# Shaping a minibinder for a bacterial acyl-CoA thioesterase

The binder covers a mostly helical surface of a bacterial acyl-CoA thioesterase, where a patch of nonpolar side chains is bordered by charged residues and exposed backbone. The binder has 89 residues and meets this patch with its third and fourth helices and a loop. All structures here are modelled, and every effect comes from a computed assessment of the interface, not from an experiment.

Target sequence: MSDRITEQDILKDMDKYKHTTNAQVKFHEVDSFGVVHNIQYFYFLEWARTKYFEFIGMPLNHRTYTAENPIMTVRHVMDYFNPLYFTDYYDVLTRTKTIGNSSIVMENVIRMNSGKIAIKAEVTLVYMSDTDYRPTRLPDYMRNAIMMVEGDDLEIIESEPK

Starting binder: SRNERLKAQMREVARVVIAAPTDADIAAAADELLALAERLDSPYGAAIAHVLFVQEFRKSGRSPELFQRIVNIMAPVYLRRKRAQRARQ

Here is the predicted structure of the unmutated complex.
Amino acid sequence: MSDRITEQDILKDMDKYKHTTNAQVKFHEVDSFGVVHNIQYFYFLEWARTKYFEFIGMPLNHRTYTAENPIMTVRHVMDYFNPLYFTDYYDVLTRTKTIGNSSIVMENVIRMNSGKIAIKAEVTLVYMSDTDYRPTRLPDYMRNAIMMVEGDDLEIIESEPK
Amino acid sequence: SRNERLKAQMREVARVVIAAPTDADIAAAADELLALAERLDSPYGAAIAHVLFVQEFRKSGRSPELFQRIVNIMAPVYLRRKRAQRARQ
Repeated sequence: MSDRITEQDILKDMDKYKHTTNAQVKFHEVDSFGVVHNIQYFYFLEWARTKYFEFIGMPLNHRTYTAENPIMTVRHVMDYFNPLYFTDYYDVLTRTKTIGNSSIVMENVIRMNSGKIAIKAEVTLVYMSDTDYRPTRLPDYMRNAIMMVEGDDLEIIESEPK
Repeated sequence: SRNERLKAQMREVARVVIAAPTDADIAAAADELLALAERLDSPYGAAIAHVLFVQEFRKSGRSPELFQRIVNIMAPVYLRRKRAQRARQ
């Protein structure tokens, strides 16, 4: 009953995406018909996210991710529009849409060389305490790095109720 | 090109402050980076300035703790100038 995002809606917002990775579909990523299996898109998003955080100055590595406080992926929303085929080139566009106290909502678009949209995704990450594995406040430098890159396009959710 | 010259100036500002970062120098560098960014032919000048700074910082091999301190000082300057720029429009 909720309206599903359309390809036209996605195209209107393309200017908001400040980071792009380019790639080509590999043989192991497709089924017997040469079509990318939907599960493979999660890997494409994960790599793009890694490069995005490196790009803004927050590289995710084993020390950042596992040794101190983990950043956990807790939700994906994926809308599939056009299939990718073996050998297709594609771009993964990445931005941070929203930050909350402990959460980061990221958006991704996978765009084909033709200009058509393959997928639109939303990915929710939560910054966790490494001692009790509960959500904890994003450090100021993380918040600041995201704000400096995303600027006015970033939604910031204000603090919790009293 | 003009944009490439501006970006080269931004990289030099970054490199100088990374070498000897007092808080005052960091804040001044943020102002200078943004002044240069405003002259770029791009609506994303502030983001470009930050990314160029990140690139130079990574080359420096300086500590992650220093990066965190610098970002926390620069971000308020960036946000303040961005608000002032928008208000003029």

Each variant is made from, and compared with, the best design so far, called the incumbent.

## The contact helices and the loop

What does V54S do in helix 3? Predicted affinity decreases sharply. Binder Val54 rests against target Ile56 and Gly57, and with serine the binder can no longer be placed reliably. The small hydroxyl side chain probably cannot replace valine's nonpolar contact.

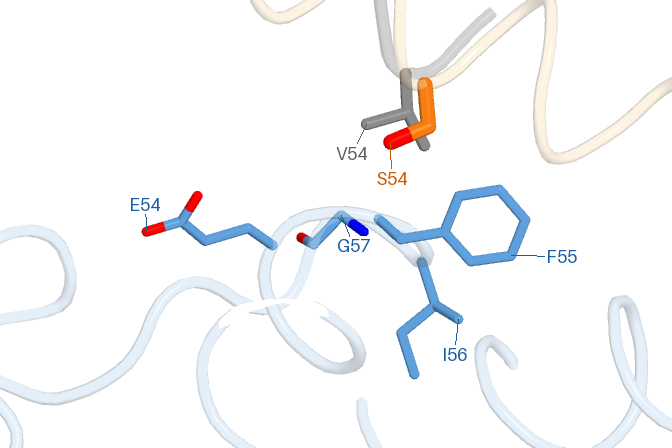
V54S, with the old side chain in gray, the new one in orange, and target Glu54, Phe55, Ile56 and Gly57 in blue. Dashes in these pictures mark polar contacts in a single prediction; the text goes by what most predictions agree on, which may be fewer bonds.

How does Y44R fare in the loop? Predicted binding is stronger, and this variant becomes the incumbent. Binder Tyr44 hydrogen-bonds to the backbone of target Asp15 and lies against Lys18. Arginine keeps these contacts and also bonds to the backbone of target Tyr17, suggesting that a long, flexible hydrogen-bond donor suits this edge.

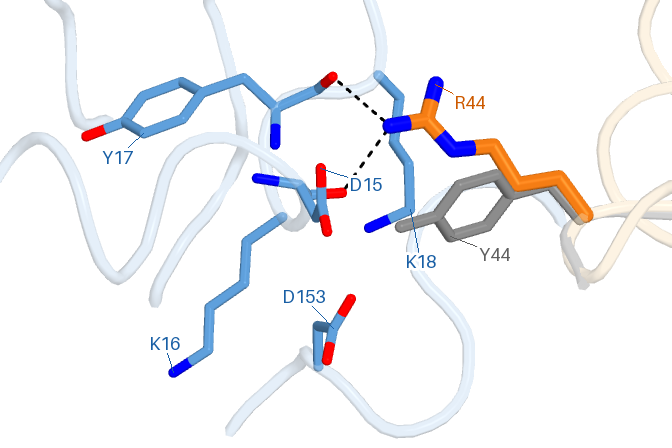
Y44R beside target Asp15, Lys16, Tyr17, Lys18 and Asp153.

What follows from A75Q in helix 4? Predicted binding is far weaker. Binder Ala75 sits against target Asn144 and Met148, whereas the glutamine variant has no dependable bound arrangement. There may be too little room for a longer, polar side chain.

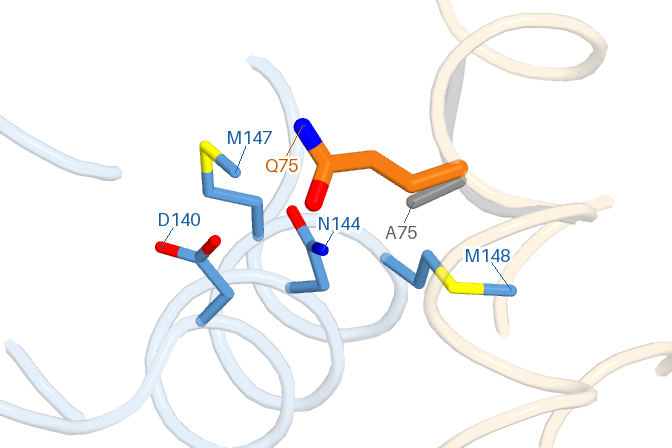
A75Q laid onto the earlier design's pose, with target Asp140, Asn144, Met147 and Met148.

Back in the loop, what is the effect of R44L? It brings a large decrease in predicted affinity. Leucine still touches target Lys18, but its side chain cannot make arginine's hydrogen bonds to the Asp15 and Tyr17 backbone. Although binder His50 gains contact with target Ile56, a purely nonpolar group seems ill suited to position 44.

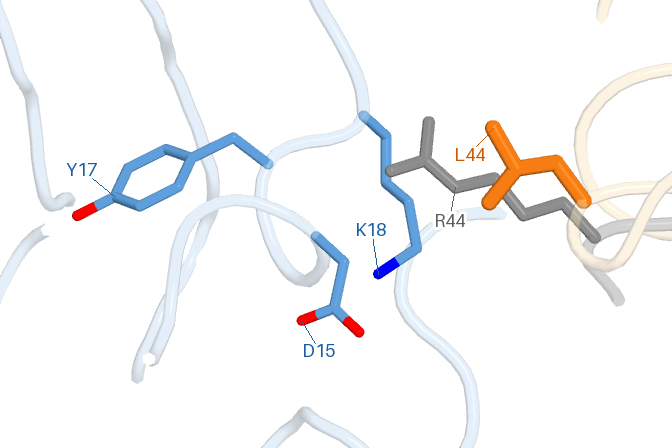
R44L near target Asp15, Tyr17 and Lys18.

How does helix 3 respond to A47G? Predicted binding is much weaker. Binder Ala47 contacts target Val149, while glycine only grazes Met148 and Val149. Binder Arg44 and His50 lose their bonds to the backbone of target Tyr17 and Ile56, respectively, and Arg44 gains a salt bridge to target Asp153 but lies near the like charge of Lys18. Alanine's methyl group may both fill space and steady the helix.

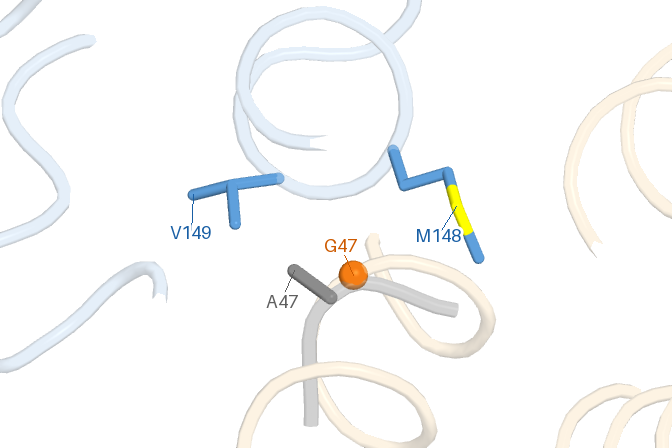
A47G opposite target Met148 and Val149.

What happens with R44H in the loop? Predicted affinity is about the same, so Arg44 stays. Histidine keeps the contact with target Lys18, which binder Ala47 now also touches, but lacks the bonds to Asp15 and Tyr17. Losing those bonds therefore cannot fully explain the leucine result, and polarity may matter more than any particular bond.

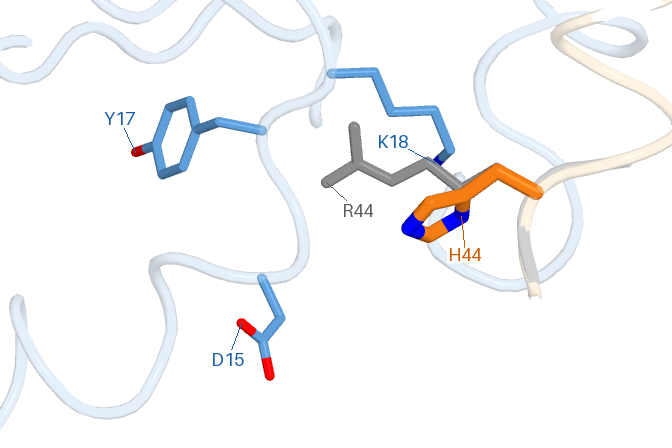
R44H with target Asp15, Tyr17 and Lys18.

## Around the target helix from Asp140 to Val149

Does Q68E in helix 4 make a difference? Predicted binding is essentially unchanged, and the incumbent stands. Glutamate lies against target Tyr141 as glutamine does. Neither the added charge nor the loss of binder Arg44's bond to target Tyr17 carries an evident cost.

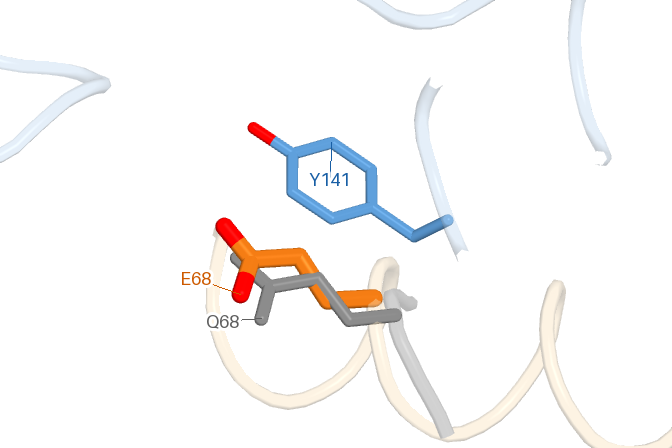
Q68E next to target Tyr141.

What about V71D, a turn further along? Predicted affinity decreases greatly. Binder Val71 nestles against target Asn144 and Ala145, and with aspartate the binder's position becomes uncertain. A likely reason is the cost of drawing a charged group out of water into a close-fitting site.

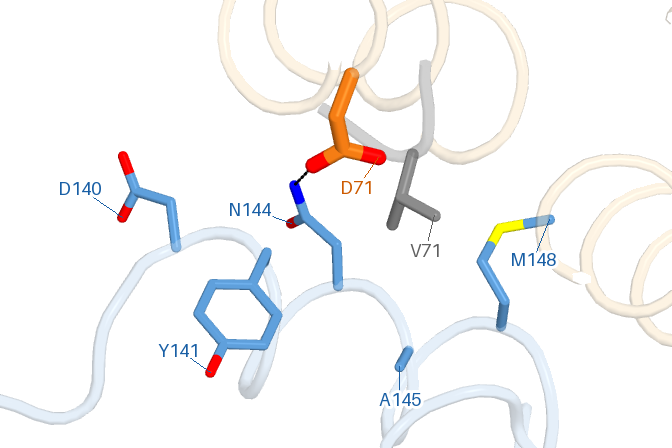
V71D among target Asp140, Tyr141, Asn144, Ala145 and Met148.

How does Q68G compare with the incumbent? Predicted affinity holds level, and the change is not kept. Glycine retains only a trace of glutamine's contact with target Tyr141, which suggests that this side chain contributes little.

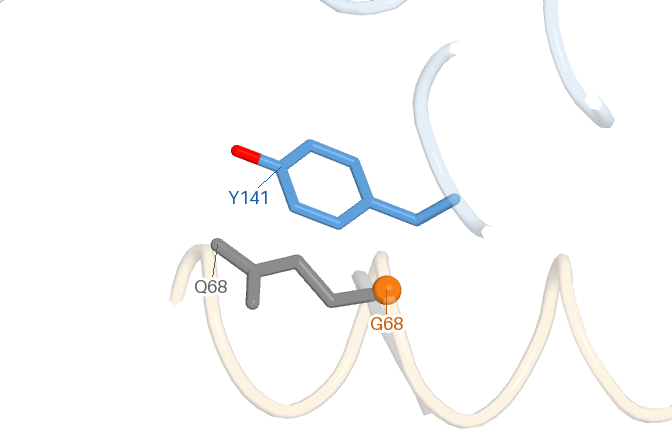
Q68G beside target Tyr141.

What comes of A47R in helix 3? The variant has far weaker predicted binding. Arginine keeps alanine's contact with target Val149 and also reaches Lys18, touching it and bonding to its backbone. However, binder Arg44 loses its hold on target Asp15, Tyr17 and Lys18. The bulky newcomer appears to displace its neighbour, so a local gain comes with a loss nearby.

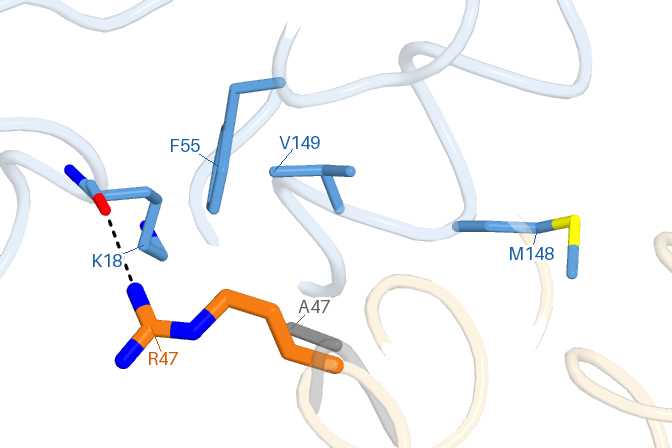
A47R with target Lys18, Phe55, Met148 and Val149.

Where does V71S leave the design? Predicted binding is much weaker. Valine's fit against target Asn144 and Ala145 gives way to a complex that cannot be modelled with confidence. Serine is uncharged, so the problem it shares with aspartate is probably the loss of nonpolar bulk.

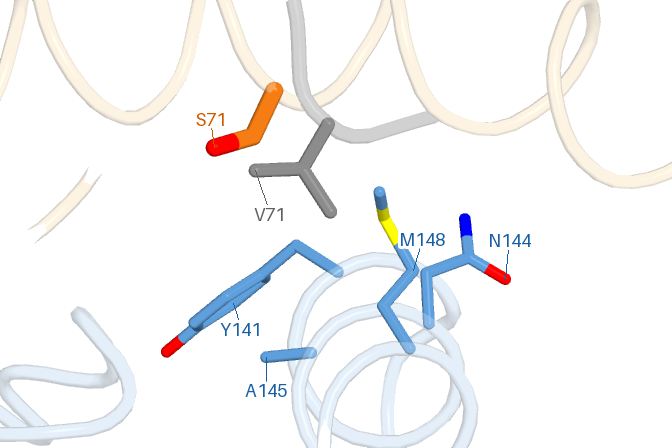
V71S facing target Tyr141, Asn144, Ala145 and Met148.

What does Q68R bring? Predicted affinity shows no real change, so Gln68 remains. Arginine preserves the contact with target Tyr141 and adds a salt bridge to the target's own Glu68. Such a bridge may gain little where water competes for both charges.

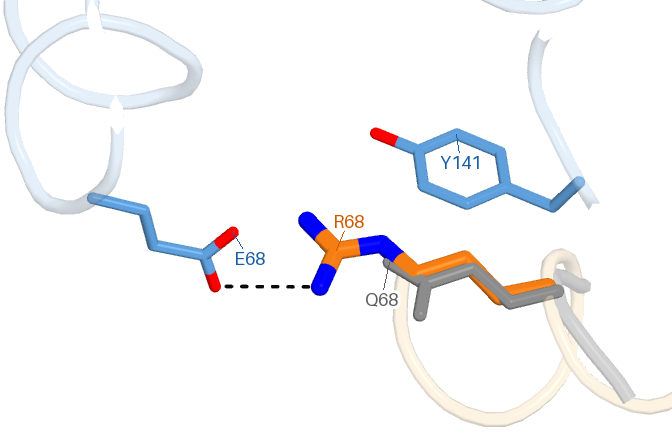
Q68R with target Glu68 and Tyr141.

And what is the result of V71T? Predicted affinity decreases, though less than with serine or aspartate. Threonine keeps the contacts with target Asn144 and Ala145 and adds Tyr141, while binder His50 loses touch with target Val149. Its valine-like branching probably preserves much of the fit, with a hydroxyl serving less well than a methyl.

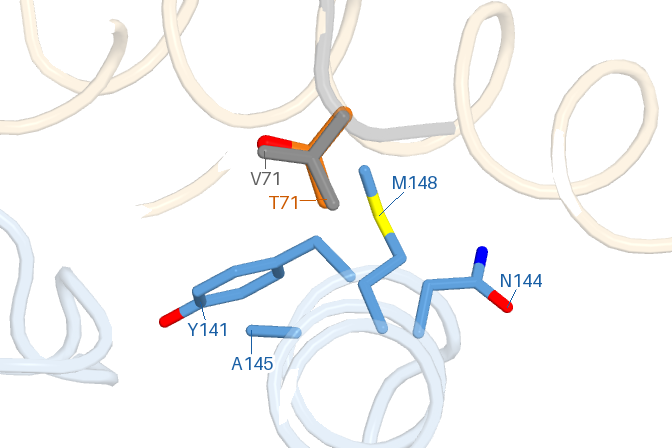
V71T against target Tyr141, Asn144, Ala145 and Met148.

## The nonpolar centre, the scaffold and the rim

How does H50Y play out in helix 3? Predicted affinity increases, and the change joins Y44R in the incumbent. Like histidine, tyrosine bonds to the backbone of target Ile56 and touches Met148 and Val149, but it also presses against Ile56 and Ala145. The larger ring seems to fill this nonpolar space better, even though binder Ala75 loses contact with target Met148.

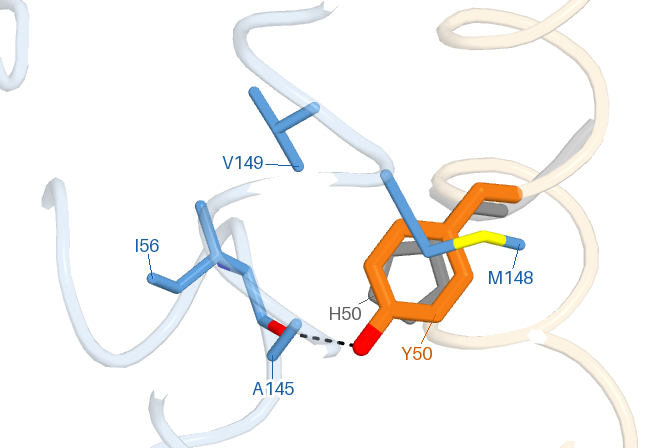
H50Y among target Ile56, Ala145, Met148 and Val149.

What does E32V do in helix 2? Predicted binding is stronger, and this change is carried forward too. Neither glutamate nor valine makes lasting contact with the target, although binder Tyr78 and Leu79 gain contact with target Met147. A shift in how the binder's helices settle is possible, but the contacts do not establish a cause.

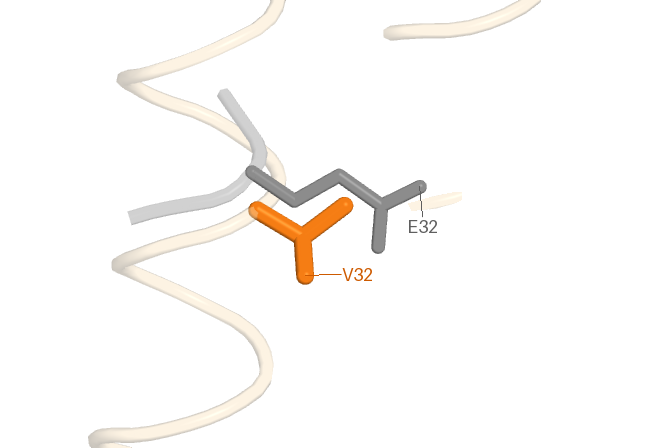
E32V, with no target residue close enough to be drawn.

How does Y50I affect the design? Predicted binding is weaker, so Tyr50 stays. Isoleucine still meets target Met148 and Val149 but gives up Ala145 and Ile56, including the backbone hydrogen bond. Histidine and tyrosine both offer a ring with a donor group, which may be what spans this site.

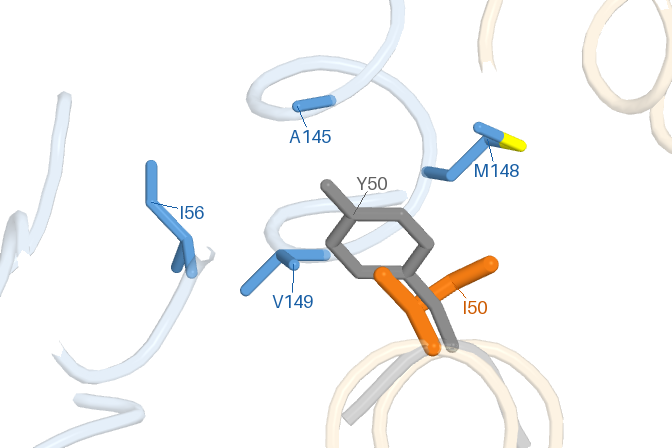
Y50I with target Ile56, Ala145, Met148 and Val149.

What happens with K82Q in helix 4? Predicted affinity is much the same, and the incumbent keeps Lys82. Lysine's salt bridge to target Asp152 becomes a hydrogen bond from glutamine, so a neutral polar partner appears sufficient here.

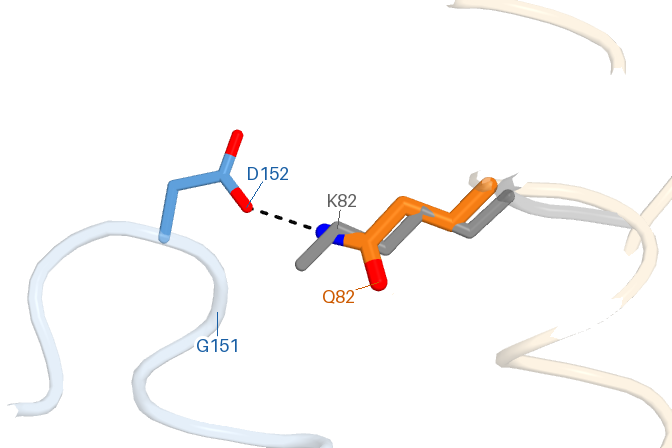
K82Q near target Gly151 and Asp152.

## The whole interface

The best design carries E32V/Y44R/H50Y. Its predicted binding is far stronger than that of the starting binder, and its interface is modelled with confidence.

Final binder: SRNERLKAQMREVARVVIAAPTDADIAAAADVLLALAERLDSPRGAAIAYVLFVQEFRKSGRSPELFQRIVNIMAPVYLRRKRAQRARQ

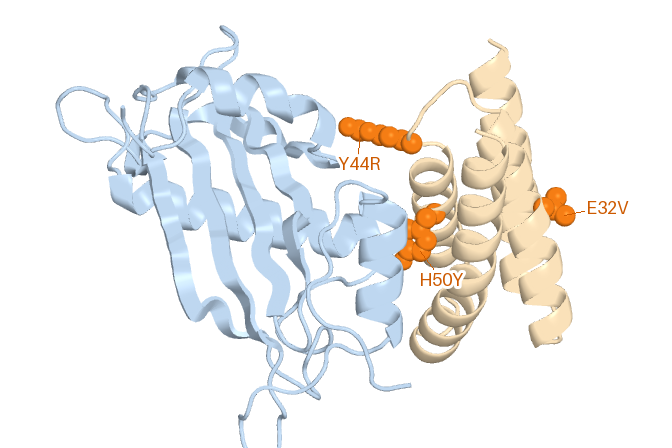
The final complex, with the target in pale blue, the binder in pale orange and the side chains that differ from the start as orange spheres.

The predictions favor a snug, largely nonpolar centre. Binder position 50 does best with tyrosine, which covers target Ala145, Met148 and Val149 while bonding to the Ile56 backbone. Valine suits binder positions 54 and 71, and alanine suits 47 and 75. Binder Asn72, Tyr78 and Leu79 also line the target helix, though their importance is untested.

At the rim, the predictions favor a polar side chain such as arginine or histidine at binder position 44. Position 68 accepts varied sizes and charges, and position 82 takes lysine or glutamine. Away from the interface, valine is preferred to glutamate at 32. The changes to avoid are serine at 54, polar or charged groups at 71, long side chains at 47 or 75, glycine at 47, and purely aliphatic replacements at 44 or 50.